The target was glucokinase from Burkholderiales, possibly a single domain of it.

Target sequence: MSLPPFESPRLLADIGGTYARFTLEMAPGEFLHTRSLKCAEHADFHAAVTAYLSGLTTLALPPIKNAAVAIANPVSGDSVRMTNYHWQFSIEAMRERLGFDHLLVVNDFT

Starting antibody Fv, with heavy (H:) and light (L:) chains each numbered sequentially: VH: QVQLQETGGGLVQPGGSMKISCVTSGFTFSQSSMSWVRQSPGKGLEWVAEIGSSSYKTTTYYAPSVKGRFTVSRDDSQNMVYLQMNNLRAEDTGIYYCAQIDSFTNGLAYWGQGTTVTVSS VL: DIVLTQTPLTLPVSPGQRATISCRASQSRSIMFGGIMNWYQQKPGQPPKLLVHAVSELASGVPARFSGSGSGTDFTLTIHPVEPEDFATYYCQQEEDDRATFGGGTKLEIK

Computed backbone of the complex, before any changes:
């Protein structure tokens, strides 16, 4: 349901139809390194997240272990599907691929 | 060490065509998105066109004022980006800058010195 | 379409003073946990130079007297204290719907 107590920066993402936007929550409510990536320029969600994280490698950050992702589509079970770019993944498989302890995916009600 | 240099500007009549170029060095061009931005005496900066990197699928984007008349393209083997301008109008007059887009911030990190395009009878 | 409105158009200041330049977006481009806005400086006869990205993050080599802030539709660039080399024109910039948009510019002039 929610991420664990705050111990390290958290990866937050807001994935819309055109942009995948990422930030780090450095402390509760404190955001840094907000970036906007175009969905059309990345093959899938993993490619987009990896591109974002690779841009952070020159920073002396603690390991990022936890992430929360807001998407425009309903979330049902472990499968995520996005209509505009056919990005699809298993939440558990994605968590393992990215090396995270927790990956939360929720619907961004707008 | 990052360098961008525009060439090909000059005088052209309304309705005419012109192609301008930008040669780049000092960065991995094929992984970079590139933008054309123009500046005219009565106006500030105006974004014109963008071409995405070749890392996945190359995409192009145009300002409404030039869509259908301008075509942006790239040649990664020569580290070049181009802007083909057709059916030119007086309001297309200005200095045309080539710039490298920072894909993480969508900011224009490095700019050329610009080439002047004058559309006049 | 997003429109960026900068105020003032011209800002007379003396060296040592504080300068505040505003940029208002016609629509909010803030994500749930942040915002996007870039700032550029342009001196006569030169191309623009990126100063600030992601609202408040300084580009490499930009002095700490520059700062950016804002959220929602209202963003500011602050210069404190103003130095003689800071007299230039400043532009805000944001991207929406695969389009980049610049503000109209604010000319910082010596008073």
């Amino acid at each position: 349901m929610s991420l664990p107590p705050f111990e390290s920066p958290r990866l937050l993402a807001d994935i819309g139809g055109t942009y995948a936007r990422f930030t780090l929550e450095m402390a509760p409510g404190e955001f840094l390194h907000t970036r906007s990536l175009k969905c059309a320029e990345h093959a899938d969600f993993h490619a987009a997240v990896t591109a974002y994280l690779s841009g952070l490698t020159t920073l002396a950050l603690p390991p990022i272990k936890n992430a929360a992702v807001a998407i425009a589509n309903p979330v049902s079970g472990d499968s995520v599907r996005m209509t505009n770019y056919h990005w699809q993944f298993s939440i558990e498989a994605m968590r393992e691929r990215l090396g995270f302890d927790h990956l939360l995916v929720v619907n961004d009600f707008t | 060490q990052v360098q961008l240099q525009e060439t090909g500007g000059g005088l052209v009549q309304p309705g005419g065509s012109m192609k301008i170029s930008c040669v780049t060095s000092g960065f991995t061009f094929s992984q970079s998105s590139m933008s054309w931005v123009r500046q005219s005496p009565g106006k500030g900066l105006e974004w014109v066109a963008e071409i995405g990197s070749s890392s996945y699928k190359t995409t192009t984007y145009y300002a409404p004022s030039v869509k259908g008349r301008f075509t942006v393209s790239r040649d990664d083997s020569q580290n070049m980006v181009y802007l083909q301008m057709n059916n030119l109008r007086a309001e297309d007059t200005g200095i045309y800058y080539c710039a490298q887009i920072d894909s993480f911030t969508n900011g224009l990190a490095y700019w050329g010195q610009g080439t002047t395009v004058t559309v006049s009878s | 379409d997003i429109v960026l409105t900068q105020t003032p158009l011209t800002l007379p200041v003396s060296p040592g003073q504080r300068a505040t330049i505003s940029c208002r977006a016609s629509q909010s481009r803030s994500i749930m946990f942040g915002g996007i806005m870039n700032w550029y400086q342009q001196k006569p006869g030169q191309p623009p130079k990126l100063l600030v990205h992601a609202v408040s993050e300084l580009a490499s080599g930009v002095p700490a007297r520059f700062s950016g802030s804002g959220s929602g539709t209202d963003f500011t660039l602050t210069i404190h204290p103003v130095e003689p080399e800071d007299f230039a024109t400043y532009y805000c910039q944001q991207e929406e719907d695969d389009r980049a948009t610049f503000g109209g510019g604010t000319k910082l002039e010596i008073k």

All structures and effects on binding described here were computed predictions, not measurements.

Trial 1 examined L:D98N, in CDR-L3, and the predicted result was a gain in binding over the starting design. L:Asp98 had hydrogen-bonded through its backbone to target Tyr19. L:Asn98 kept that bond and added one to target Lys38. Since H:Glu50 and L:Glu95 already paired with this lysine, a neutral amide may have suited the spot better than another acid. The variant became the baseline.

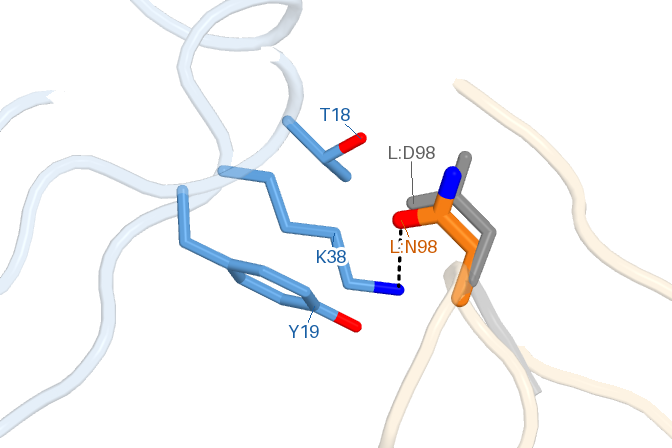
L:D98N is shown with target Thr18, Tyr19 and Lys38, with the old side chain gray, the new one orange and the target's residues blue. Here and below, any dashes link polar atoms that lie close in one sampled model; a bond that most other predictions lack is treated as absent in the text.

Trial 2 was L:M32L, in CDR-L1, and the predicted verdict was an equivalent binder. The methionine had no consistent contact, whereas the leucine rested against target Phe109. This added hydrophobic contact brought no evident benefit, and the baseline stood.

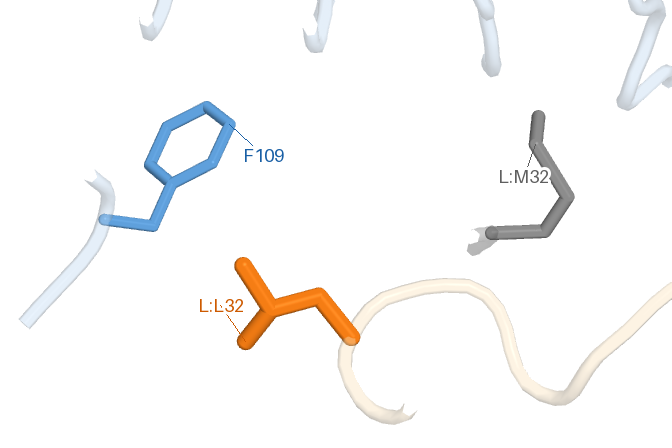
L:M32L is shown with target Phe109, the old binder overlaid on the new pose.

In trial 3, the model suggested that L:F33E/L:N98D left affinity far lower than before. L:Phe33, in CDR-L1, had lain against target Leu12, Ala13, Asp14, Thr23 and Phe31, and the glutamate held none of them. L:Asp98 lost its hydrogen bonds, and the salt bridge from L:Glu95 to target Lys38 also disappeared. A charge was probably a poor substitute for a ring on this largely nonpolar patch, although the pair also undid the earlier gain. Neither replacement was kept.

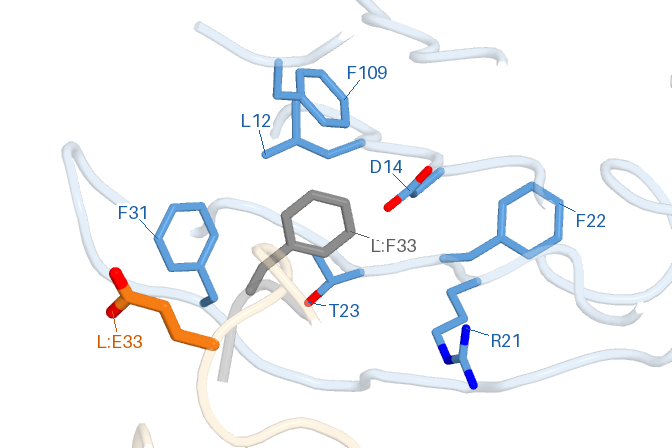
L:F33E is shown with target Leu12, Asp14, Arg21, Phe22, Thr23, Phe31 and Phe109.

Trial 4 examined H:G52L/L:S30E/L:E95D, and predicted binding fell below the baseline. In CDR-L3, L:Glu95 had hydrogen-bonded to target Tyr19 and formed a salt bridge with target Lys38. The aspartate, one carbon shorter, only leaned on the tyrosine. H:Leu52 added bulk against target Lys38, Ala40 and Glu41, while L:Glu30, like the serine before it, merely grazed target Asp14. The shortened acid was a plausible cause but was not tested alone. All three were discarded.

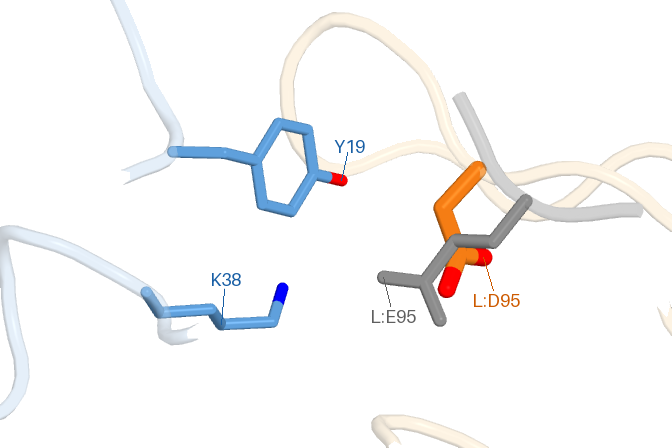
L:E95D is shown with target Tyr19 and Lys38.

For trial 5, H:S53K in CDR-H2, the computed verdict was a binder on a par with the baseline. The serine had made no lasting contact, and the lysine only brushed target Glu41 and His42. Glu41 gained a hydrogen bond from H:Ser33 but lost those from H:Thr59 and H:Tyr61, so the changes may have cancelled. The baseline was retained.

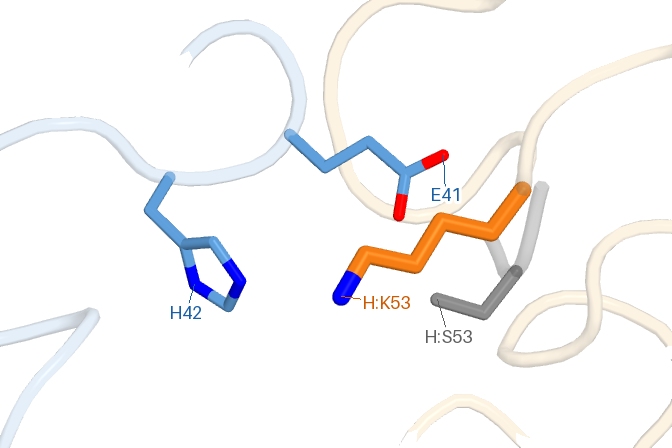
H:S53K is shown with target Glu41 and His42.

In trial 6, the model suggested that L:E96V, in CDR-L3, left affinity where it was. Glutamate and valine alike made only marginal contact with target Tyr19, so the charge apparently contributed little in this design. The replacement was not adopted.

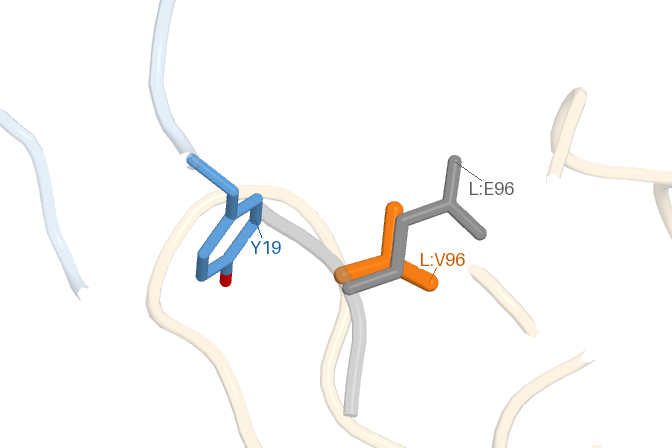
L:E96V is shown with target Tyr19.

Trial 7 examined H:Y56E/L:I31D/L:N98K, and the result was a predicted loss in binding. H:Tyr56, in CDR-H2, had covered target Glu41, His42 and Ala43. Its glutamate successor paired with target Lys38 but sat close to the like charge of Glu41. L:Asp31 gave up the isoleucine's contact with target Arg21, and L:Lys98 lay against target Tyr19 without the asparagine's hydrogen bonds. The whole pose also shifted, so no single replacement could be blamed. The baseline stayed.

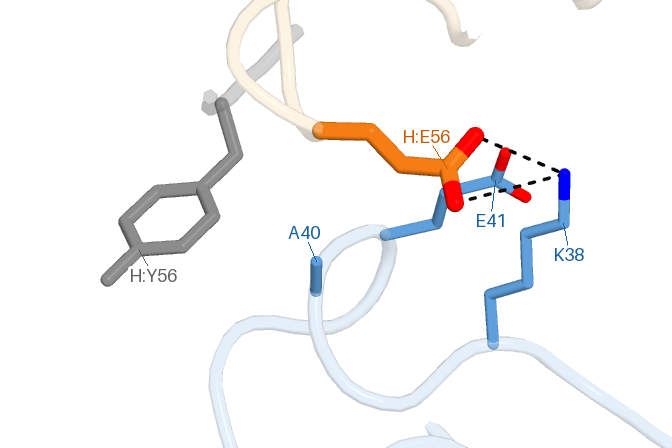
H:Y56E is shown with target Lys38, Ala40 and Glu41, the old binder overlaid on the new pose.

Trial 8 combined H:S53K/L:G35D/L:I36L, and the predicted verdict was an improved binder. H:Lys53 now rested against target Glu41. In CDR-L1, L:Ile36 had touched target Thr34, and the differently branched leucine reached target Arg35 too. Position L:35 made no regular contact as either glycine or aspartate. Because H:S53K alone had been neutral, the gain probably needed at least one light-chain replacement, perhaps through a closer fit to the target strand. All three entered the baseline.

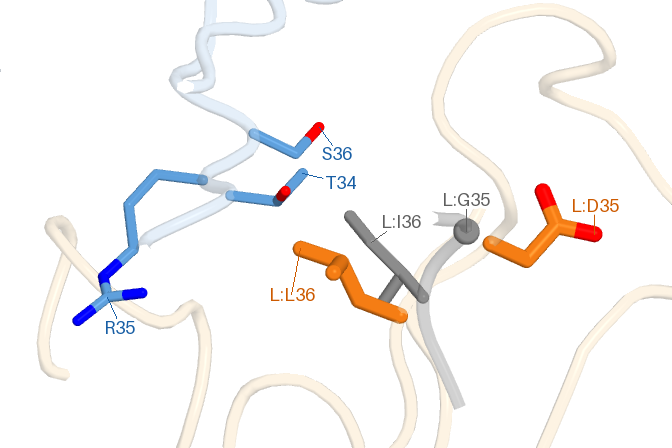
L:I36L and L:G35D are shown with target Thr34, Arg35 and Ser36.

In trial 9, the model suggested that H:T58I/L:E96F lowered affinity. In this baseline L:Glu96 formed a salt bridge with target Arg21, which the phenylalanine traded for a glancing contact with target Tyr19. Position H:58 stayed out of contact. Removing the acid may have cost more than in trial 6 because it now had a partner, though the ring's bulk or H:T58I could also have mattered. The pair was dropped.

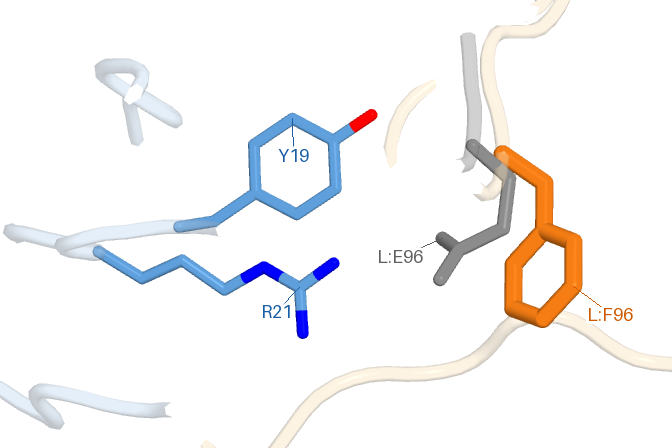
L:E96F is shown with target Tyr19 and Arg21.

Trial 10 examined L:L36N/L:E95V, and the computed result was a large loss in binding. The polar L:Asn36 only skimmed target Thr34, Arg35 and Ser36, where the leucine had sat firmly against the first two. L:Val95, unable to form a salt bridge or side-chain hydrogen bond, lost both target Tyr19 and Lys38. This agreed with trial 4 in pointing to L:Glu95, although both replacements may have contributed. Neither was carried forward.

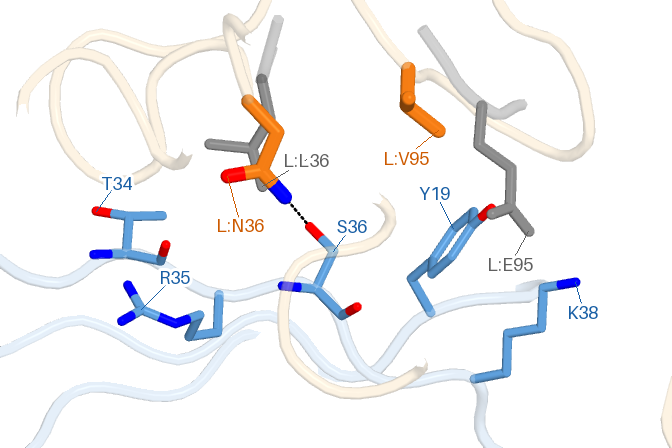
L:L36N and L:E95V are shown with target Tyr19, Thr34, Arg35, Ser36 and Lys38.

For trial 11, L:F33H/L:L36K, the predicted verdict was a severely impaired binder. The variant could not be placed reliably on the target, so its contacts could not be read. In the baseline, L:Phe33 had nestled among target Leu12, Ala13, Asp14, Arg21, Phe22, Thr23 and Phe109. Histidine offered a smaller, more polar ring, and L:Lys36 may have been repelled by target Arg35. The baseline remained.

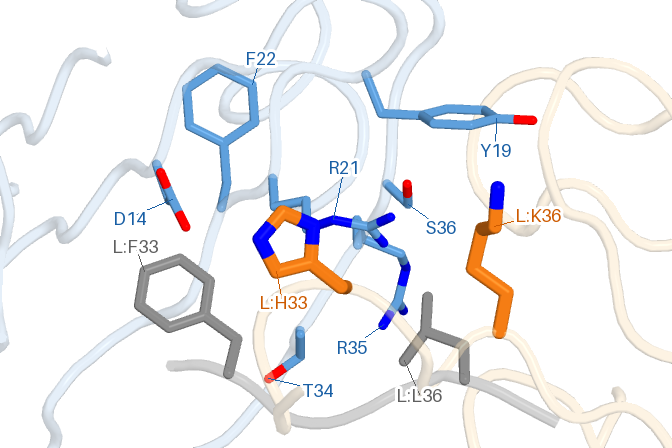
L:F33H and L:L36K are shown with target Asp14, Tyr19, Arg21, Phe22, Thr34, Arg35 and Ser36, the variant overlaid on the earlier design's pose.

In trial 12, the model suggested that H:G107S/L:I31D left affinity higher than before. L:Ile31, in CDR-L1, had no persistent contact in this baseline, whereas the aspartate formed a salt bridge with target Arg21, which L:Glu96 released. Position H:107, in CDR-H3, remained out of contact, but nearby H:Ser103 gained a hydrogen bond to target Glu41. Either change could have helped. L:Asp31 had found no partner in the shifted pose of trial 7, so its value probably depended on its surroundings. This variant became the baseline.

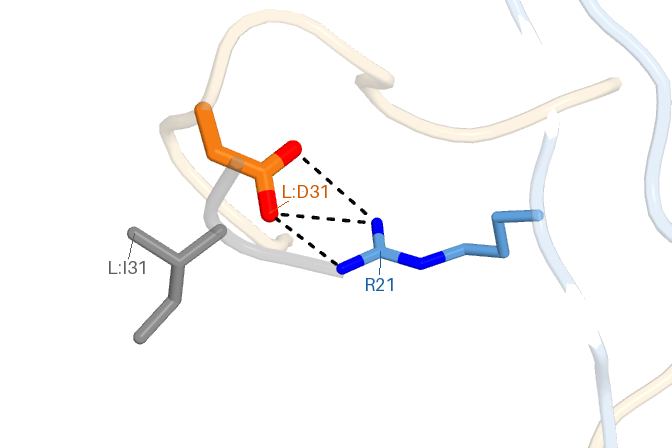
L:I31D is shown with target Arg21.

Trial 13 examined H:F104L, in CDR-H3, and predicted binding was level with the baseline. The phenylalanine had lain against target Arg35 and the helical residues Tyr52, Gly55 and Leu56. The leucine kept Arg35, touched target Leu37 and made a backbone-to-backbone hydrogen bond with target Ser36. Strand contacts apparently compensated for helix contacts. The phenylalanine was kept.

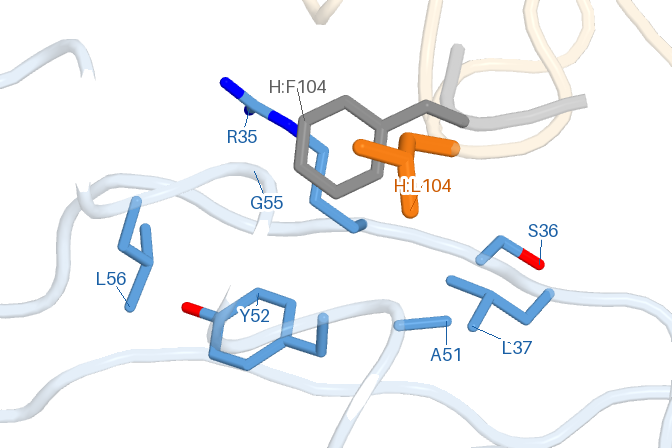
H:F104L is shown with target Arg35, Ser36, Leu37, Ala51, Tyr52, Gly55 and Leu56.

Trial 14 was H:E50W/L:D31Q, and the computed verdict was a weaker binder. In CDR-H2, the tryptophan lay against target Lys38 and Glu41, removing a like-charge encounter with Glu41 but also the salt bridge to Lys38. The neutral L:Gln31 lost the salt bridge to target Arg21. The added nonpolar surface seemingly could not repay the lost charge pairing, and the pair was not kept.

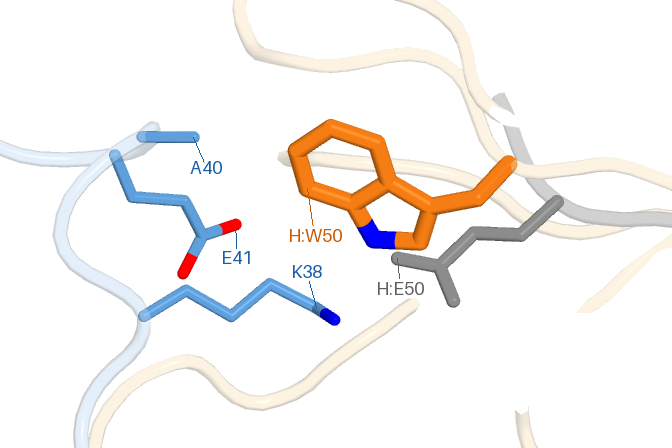
H:E50W is shown with target Lys38, Ala40 and Glu41.

The best design was therefore that of trial 12, carrying H:S53K/H:G107S/L:I31D/L:G35D/L:I36L/L:D98N. It had a confidently modelled interface and was predicted to bind far better than the start.

Final sequence: VH: QVQLQETGGGLVQPGGSMKISCVTSGFTFSQSSMSWVRQSPGKGLEWVAEIGKSSYKTTTYYAPSVKGRFTVSRDDSQNMVYLQMNNLRAEDTGIYYCAQIDSFTNSLAYWGQGTTVTVSS VL: DIVLTQTPLTLPVSPGQRATISCRASQSRSDMFGDLMNWYQQKPGQPPKLLVHAVSELASGVPARFSGSGSGTDFTLTIHPVEPEDFATYYCQQEEDNRATFGGGTKLEIK

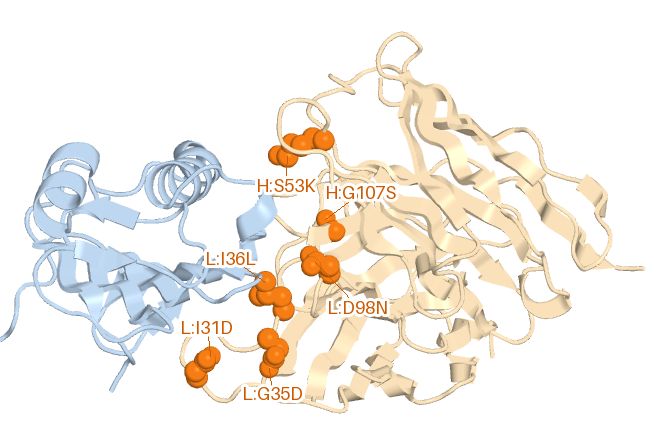
The whole final complex is shown with the target pale blue, the binder pale orange and the side chains that differ from the start as orange spheres.

For this target, the predictions favored hydrophobic contacts flanked by well-placed charges. The main nonpolar positions were L:Phe33, on the patch around target Leu12, Phe22 and Phe109, and L:Leu36, against target Thr34 and Arg35. H:Tyr56 covered target Ala40 to Ala43, while H:104 accepted phenylalanine or leucine.

Among charged sites, the predictions favored surrounding target Lys38 with H:Glu50, the full-length acid L:Glu95 and the neutral amide L:Asn98. Target Arg21 suited an acid within reach, finally L:Asp31, and target Arg35 paired with L:Glu57. Target Glu41 took hydrogen bonds from H:Ser33 and H:Ser103 and, in the final design, a salt bridge from H:Lys53.

The predictions argued against polar or charged side chains at L:33 and L:36, an acid at H:56, shortening L:Glu95, and giving up established salt bridges for nonpolar contact. These warnings came from combined replacements, so they were less certain for any one position than the isolated preference for asparagine over aspartate at L:98.